A nanobody against a molybdopterin synthase sulfur carrier subunit

The starting design is a nanobody (VHH) of 126 residues, modelled against the molybdopterin synthase sulfur carrier subunit of an unclassified Phenylobacterium. All structures and binding effects described here come from computation, and none from measurement.

Target sequence: MTTTACAPPRPAGLPSAALHVLFFGKVADQFGRSLHLVIPPQGCPLSAVKSALADLVDGGAQALSASGVRAAVAQELVLDDTAWVRPGQEVAFFSAFSGG

Starting design: QVQLVESGGGLVQAGGSLRLSCAASGRDFSGYMMGWFRQAPGKEREIVGAISPNGFFEYYADSVRGRVTISRDYAQNTVYLQMNSLKPEDTAVYYCAALDRIRTSYGTRRAKWAYWGQGTQVTVSS

Predicted complex (target, then binder):
Amino acid sequence: MTTTACAPPRPAGLPSAALHVLFFGKVADQFGRSLHLVIPPQGCPLSAVKSALADLVDGGAQALSASGVRAAVAQELVLDDTAWVRPGQEVAFFSAFSGG
Amino acid sequence: QVQLVESGGGLVQAGGSLRLSCAASGRDFSGYMMGWFRQAPGKEREIVGAISPNGFFEYYADSVRGRVTISRDYAQNTVYLQMNSLKPEDTAVYYCAALDRIRTSYGTRRAKWAYWGQGTQVTVSS
């Protein structure tokens, strides 16, 4: 075993908080409307979230990489996938394409 | 022969708990995303939860949020689903599955839930 010490204790009162991941428009056809994703306690970049989701469902990688798909973290549109996300936040993926 | 064999299902009172196990054999599944699905009579099979190959990411359907935990034991090639606060709506056959990359008819590779167990019945009485 490579670890020689116990993991640090979780902060008091921190729930096993997951990202609440929401899907709107065409991406919802692949992922449904929402799911919860437990991520590392220090957080991760949005790119890691997208990678974790990409294989979850058939066609998921294609849906998340489709032209016009945008993301918001904690209700703010992000500029790129380096945006940091933390446990307990909300992440939304949506398509600018309407009707389909 | 690759096999996924679920166990741990049964009859339980509402509010109770069960732990489902999925013993895998015939292949090391440590590099695979593993998942639990369920299907109630007359309904579509739905994902309950999944765990990434390295275990850093866990996925849960909203319908089971806060009530289930997926985990895996890499040395035993086994995946678990701990279910708490069970409701009659959780009554279903629960299936273990493994995600593999397969070649499509166009010669590309994509992910697919390619390996499935036989299922284990969970019945929650009111």

Residues are numbered sequentially along each chain, without an antibody numbering scheme. The binder lays CDR2 and the adjoining framework along a target strand, where its Glu58 and Tyr60 form backbone hydrogen bonds with target Val38 and His36. Binder Phe57 and Tyr59 reach between that strand and a helix, while binder Asp62 and Arg65 meet the strand around target Ser34 and His36. Binder Met33 in CDR1 and several CDR3 residues rest on target Asp55 and Leu56, and binder Arg110 forms a salt bridge with target Asp58.

Each candidate carries one substitution in the binder and is compared with the parent sequence, meaning the best design up to that point.

1. What does Y106R, which replaces a CDR3 tyrosine with a positively charged arginine, do to binding? It is predicted to be neutral. Neither Tyr106 nor Arg106 keeps a steady contact with the target, so the exchange probably leaves the interface with little to gain or lose. The parent sequence stays as it is.

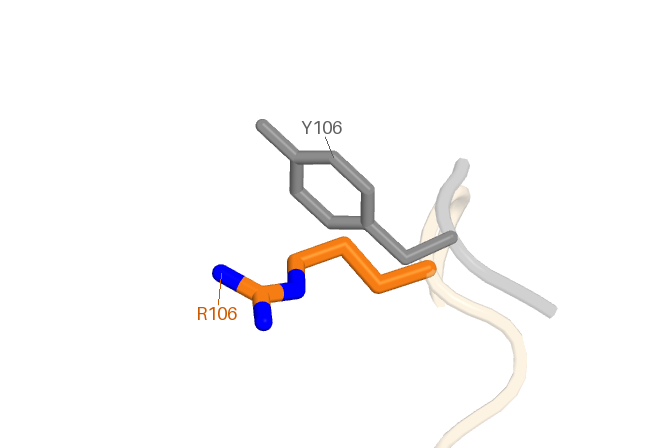
Y106R, with no target residue near enough to draw; close-ups show the old side chain in gray, the new one in orange and target residues in blue. Here and below, any dashes link polar atoms that lie close in one sampled model; some don't hold up in repeat predictions, and the text doesn't count them.

2. How does the design fare with L99W, a larger side chain in CDR3? Predicted affinity falls. Binder Leu99 lies against Asp55 on the target helix, whereas the tryptophan candidate cannot be placed on the target with confidence. The bulky double ring may not fit where leucine does. Leu99 is kept.

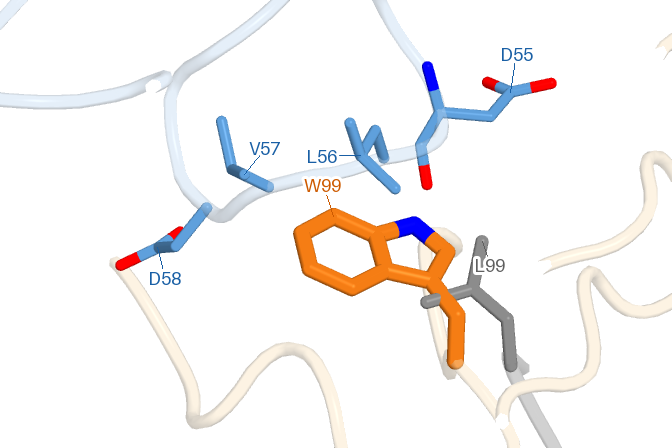
L99W beside target Asp55, Leu56, Val57 and Asp58.

3. What follows from A50G, which removes a methyl group in CDR2? The substitution is expected to hurt. Binder Ala50 only grazes target Leu56, and with glycine the model finds no reliable binding arrangement. So faint a contact hardly explains the result, though glycine might loosen the backbone or leave a gap within the binder. Alanine stays.

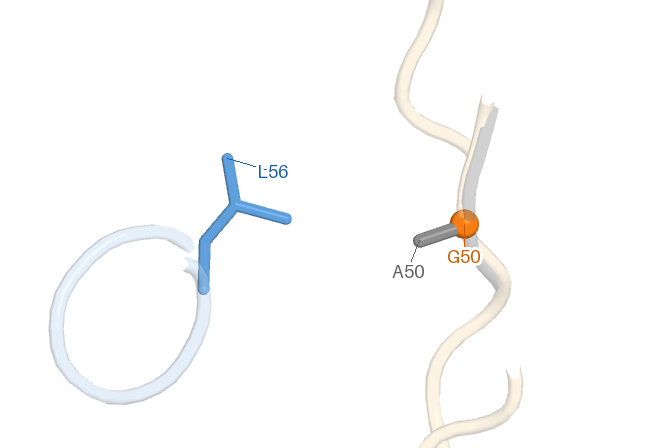
A50G near target Leu56, with the candidate overlaid on the parent's pose.

4. What is the effect of adding a hydroxyl to a CDR2 ring through F57Y? It is predicted to be deleterious. Binder Phe57 nestles among target Leu37, Ile39, Pro40, Cys44, Ala48 and Ala52, a nonpolar hollow formed by strand, loop and helix. With tyrosine, the position of the binder becomes uncertain. A hydroxyl would need both room and a hydrogen-bond partner, and this hollow may offer neither. Phe57 is retained.

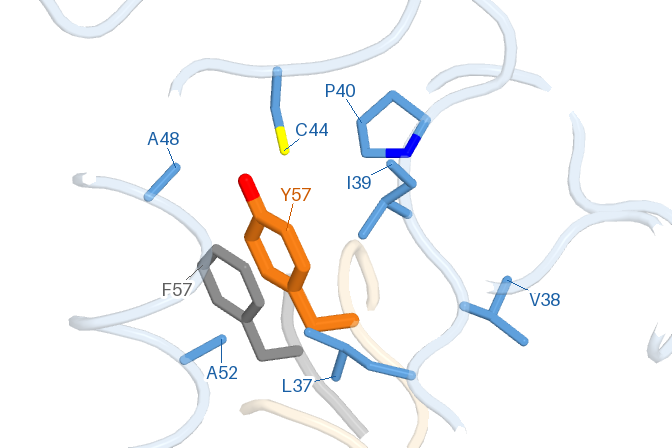
F57Y among target Leu37, Val38, Ile39, Pro40, Cys44, Ala48 and Ala52.

5. How does Y59N, which trades a CDR2 aromatic ring for a short amide, affect the complex? It is expected to reduce affinity. Binder Tyr59 presses against target Leu37, Ala52, Leu53 and Leu56 and hydrogen-bonds to the backbone of Ala52. The asparagine candidate yields no dependable model of the complex. Asparagine can form hydrogen bonds too, but is probably too short and polar to cover the leucines. The parent sequence is unchanged.

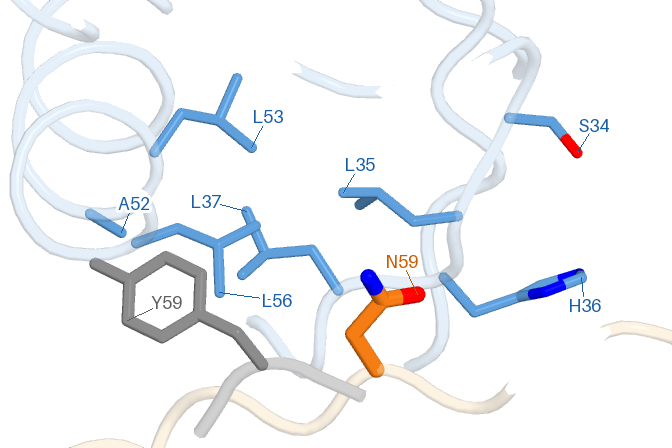
Y59N with target Ser34, Leu35, His36, Leu37, Ala52, Leu53 and Leu56.

6. What happens with Y59W, which puts a larger aromatic group at the same position? Predicted affinity drops, and the binding mode is left unresolved. Tryptophan offers plenty of nonpolar surface for the target leucines, but it is wider than tyrosine and carries its hydrogen-bond donor elsewhere. Shape, and perhaps the bond to target Ala52, therefore seems to matter beyond aromatic character. Tyr59 remains.

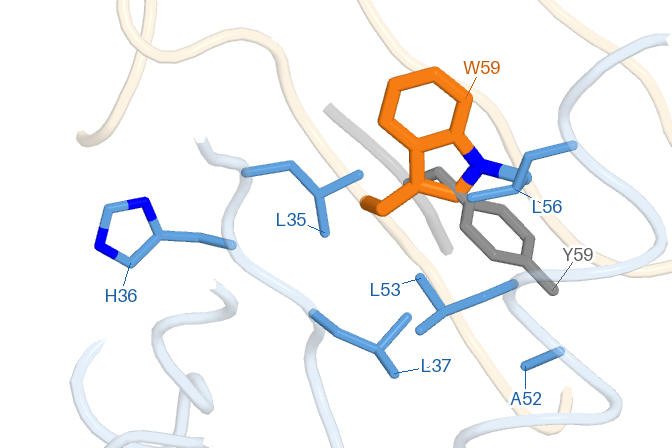
Y59W with target Leu35, His36, Leu37, Ala52, Leu53 and Leu56.

7. How does tryptophan do at binder position 57, in F57W? It is predicted to be deleterious. The phenylalanine contacts running from target Leu37 to Ala52 give way to a complex too uncertain to interpret. Since tryptophan is also largely hydrophobic, the likelier difficulty is its size in a hollow enclosed on several sides. The substitution is dropped.

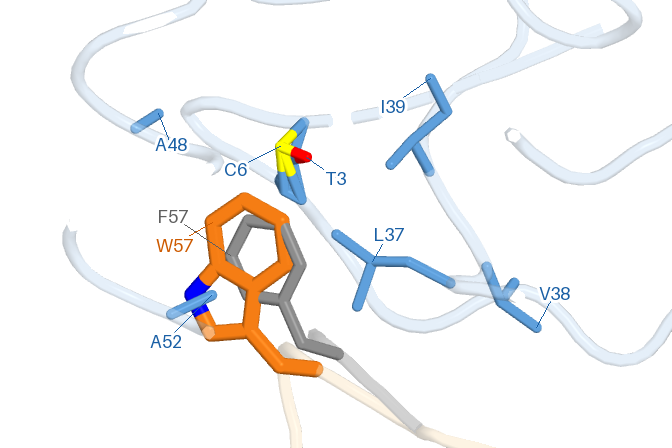
F57W with target Thr3, Cys6, Leu37, Val38, Ile39, Ala48 and Ala52.

8. What comes of F57H, which installs a smaller ring containing nitrogen? It is expected to hurt, and no convincing pose emerges. Histidine is flat like phenylalanine, but it would fill less of the space beside target Ile39 and Pro40. Its nitrogens would probably also lose contact with water without finding new partners. The parent sequence keeps Phe57.

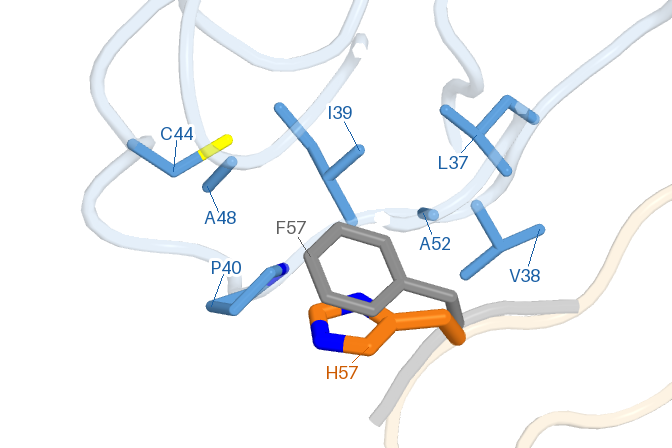
F57H overlaid on the parent's pose, among target Leu37, Val38, Ile39, Pro40, Cys44, Ala48 and Ala52.

9. What does removing the side chain altogether, with Y59G, do? Predicted affinity falls, and the model cannot settle where the binder sits. Glycine has nothing to replace the tyrosine's packing against the target leucines or its hydrogen bond to the helix. It may also make this stretch of CDR2 more flexible. The candidate is set aside.

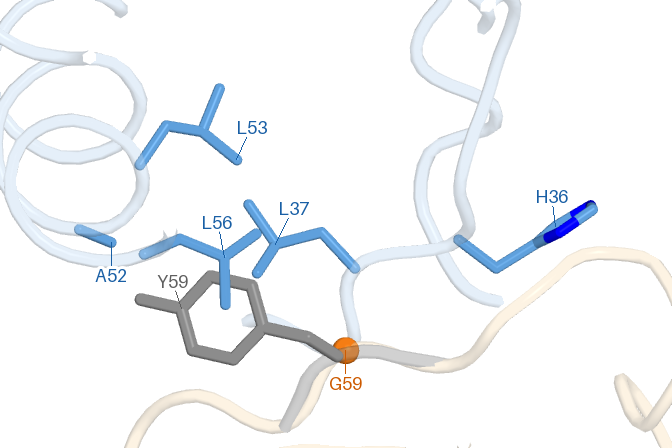
Y59G overlaid on the parent's pose, near target His36, Leu37, Ala52, Leu53 and Leu56.

10. How does the binder respond to F57N, an amide in place of the ring? The change is expected to reduce affinity, and the resulting pose is unreliable. Asparagine is unlikely to span the gap from target Leu37 to Ala48 as phenylalanine does, and it would bring a polar group into mostly hydrocarbon surroundings. It is not carried forward.

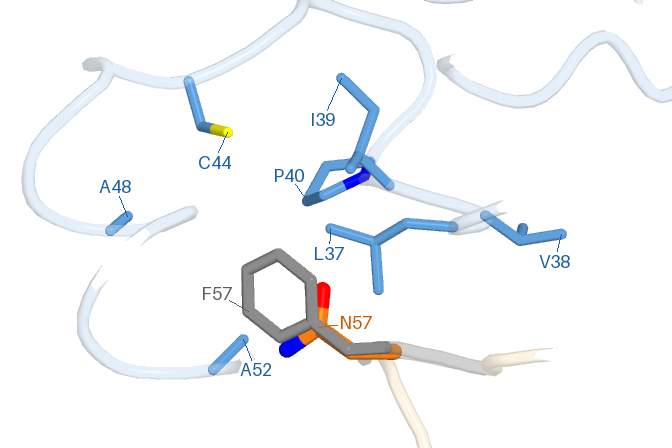
F57N overlaid on the parent's pose, among target Leu37, Val38, Ile39, Pro40, Cys44, Ala48 and Ala52.

11. What is the result of Y59K, which introduces a long, flexible side chain? Lysine is predicted to be deleterious here, with no trustworthy placement of the binder. Its carbon chain could in principle lie along a leucine, but it lacks the broad face of tyrosine. Its positive tip would also find no acidic partner among the target residues that Tyr59 touches. Tyrosine is kept.

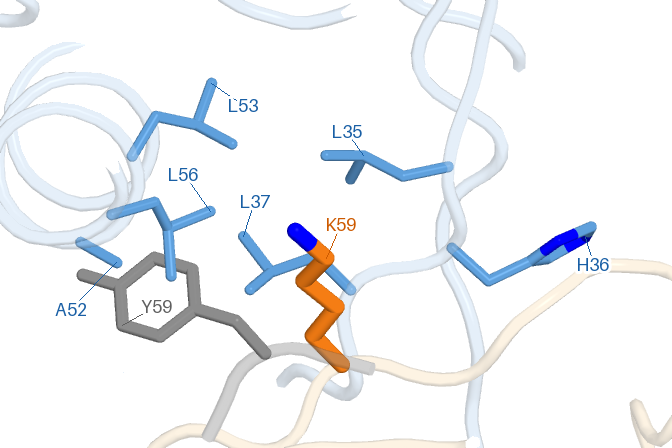
Y59K with target Leu35, His36, Leu37, Ala52, Leu53 and Leu56.

12. And what about a negative charge at that position, through Y59D? It is expected to hurt, leaving the arrangement of the two proteins in doubt. Aspartate is short and strongly hydrated, which probably suits the target's leucine patch poorly. When charged, it also cannot donate a hydrogen bond to the backbone of target Ala52 as a hydroxyl can. The parent sequence stands.

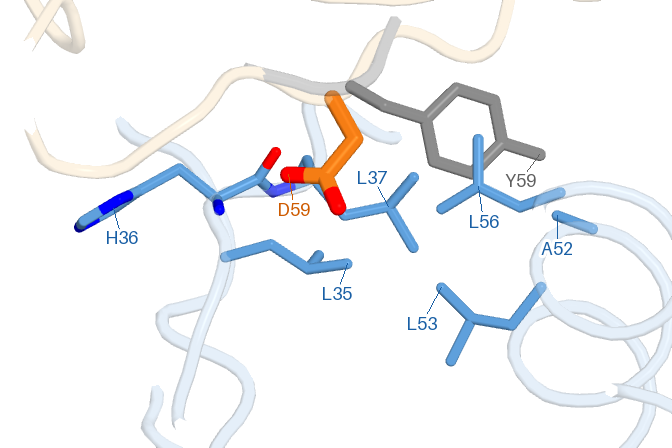
Y59D overlaid on the parent's pose, near target Leu35, His36, Leu37, Ala52, Leu53 and Leu56.

13. How does F57R, which exchanges the phenyl ring for a charged guanidinium group, turn out? Predicted affinity declines, and no well-defined complex is obtained. Arginine is long and costly to bury in the hollow that Phe57 fills. Taken with tyrosine, tryptophan, histidine and asparagine, it suggests that this site favors a fully nonpolar side chain close to phenylalanine in size. Phe57 stays.

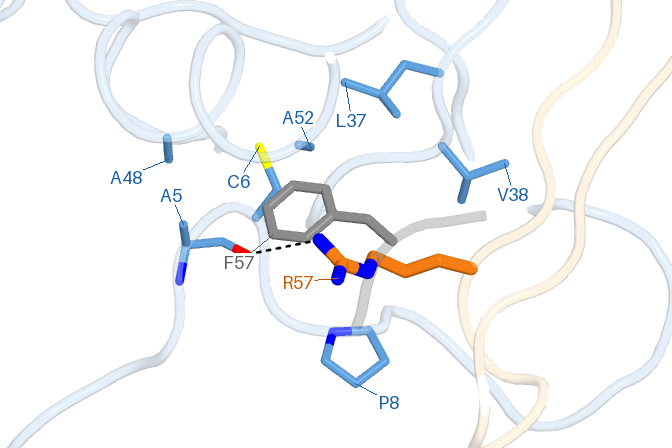
F57R with target Ala5, Cys6, Pro8, Leu37, Val38, Ala48 and Ala52.

14. What does arginine do two residues along, in Y59R? It is expected to reduce affinity, and its contacts cannot be assigned with confidence. Arginine has a flat end and can donate hydrogen bonds, but it would bring charge to the target leucines. Tyrosine's combination of a rigid ring and a neutral hydroxyl plausibly explains why smaller, larger and charged replacements all fall short. Tyr59 is retained.

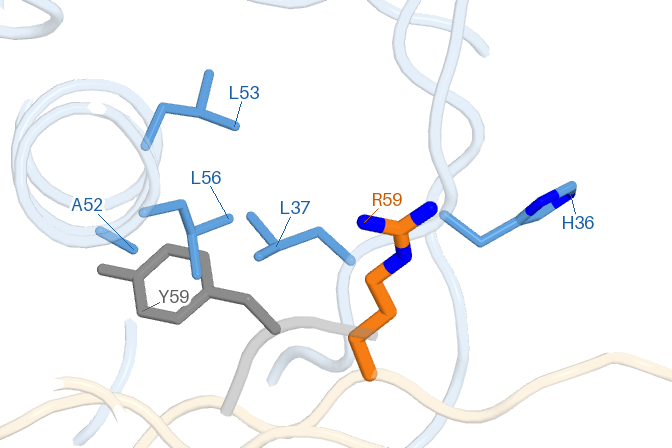
Y59R with target His36, Leu37, Ala52, Leu53 and Leu56.

15. What is the effect of F56L, which swaps a CDR2 ring for a branched aliphatic side chain? It is predicted to be beneficial. Binder Phe56 merely brushes target Val38, Ile39 and Pro40, and the new leucine touches the same residues just as lightly, so the contacts do not explain the gain. A smaller side chain may let the loop settle more easily. This candidate becomes the parent sequence.

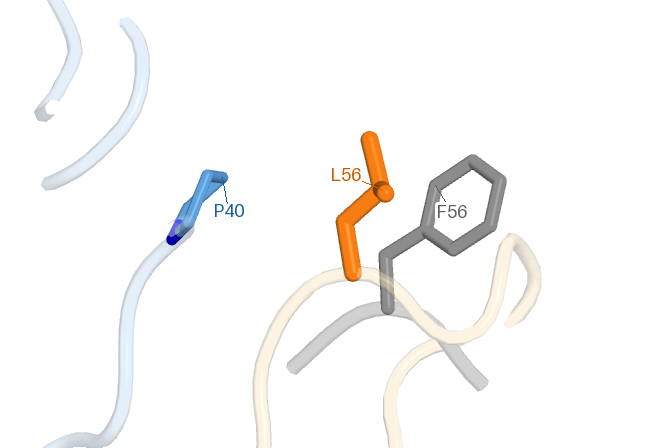
F56L next to target Pro40.

16. With F56L in place, how does E58I, which replaces an acidic CDR2 residue with a nonpolar one, fare? Predicted affinity rises sharply. Like Glu58, binder Ile58 forms a backbone hydrogen bond with target Val38 and lies against that residue, so the difference probably comes from the quality of the contact. Isoleucine gives valine a hydrophobic neighbor in place of a charged one. Its branching near the backbone also favors the extended shape needed for strand pairing. The substitution is carried forward.

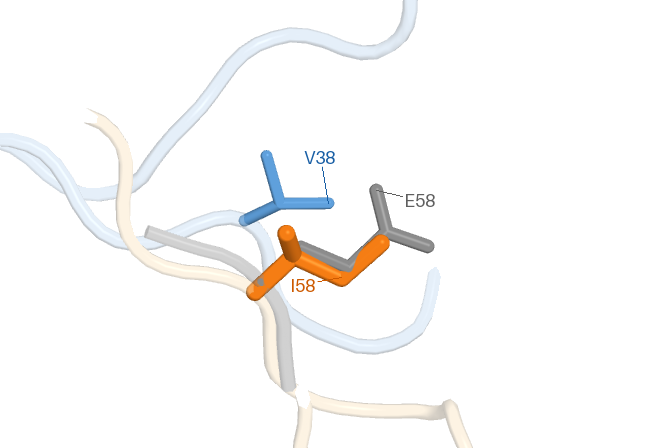
E58I against target Val38.

The best design overall carries F56L and E58I and is expected to bind far better than the starting design, although its modelled interface is only moderately certain.

Final design: QVQLVESGGGLVQAGGSLRLSCAASGRDFSGYMMGWFRQAPGKEREIVGAISPNGLFIYYADSVRGRVTISRDYAQNTVYLQMNSLKPEDTAVYYCAALDRIRTSYGTRRAKWAYWGQGTQVTVSS

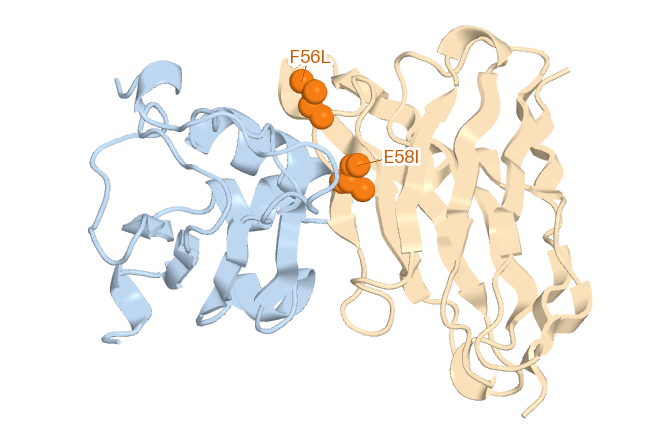
The whole final complex, with the target in pale blue, the binder in pale orange and the side chains that differ from the start as orange spheres.

In this model, binder Leu56 rests on target Pro40, Phe57 stays in its hollow, and Ile58 and Tyr60 both lie against target Val38. Binder Tyr59 now touches target Leu35 and Leu56 and no longer shows its hydrogen bond to Ala52, so that bond may be dispensable. Binder Met33, Leu99 and Ala111 gather around target Asp55, which forms a salt bridge with binder Arg101.

For this target, the predictions favor an interface carried by binder positions 56 to 59. They favor leucine over phenylalanine at 56, beside target Pro40, and phenylalanine at 57, in the nonpolar hollow between strand and helix. At 58 they strongly favor isoleucine over glutamate, with the backbone bonded to target Val38, and at 59 they favor tyrosine against the target's leucines. The changes to avoid are added charge, added polarity or a different size at 57 and 59, tryptophan at 99 and glycine at 50.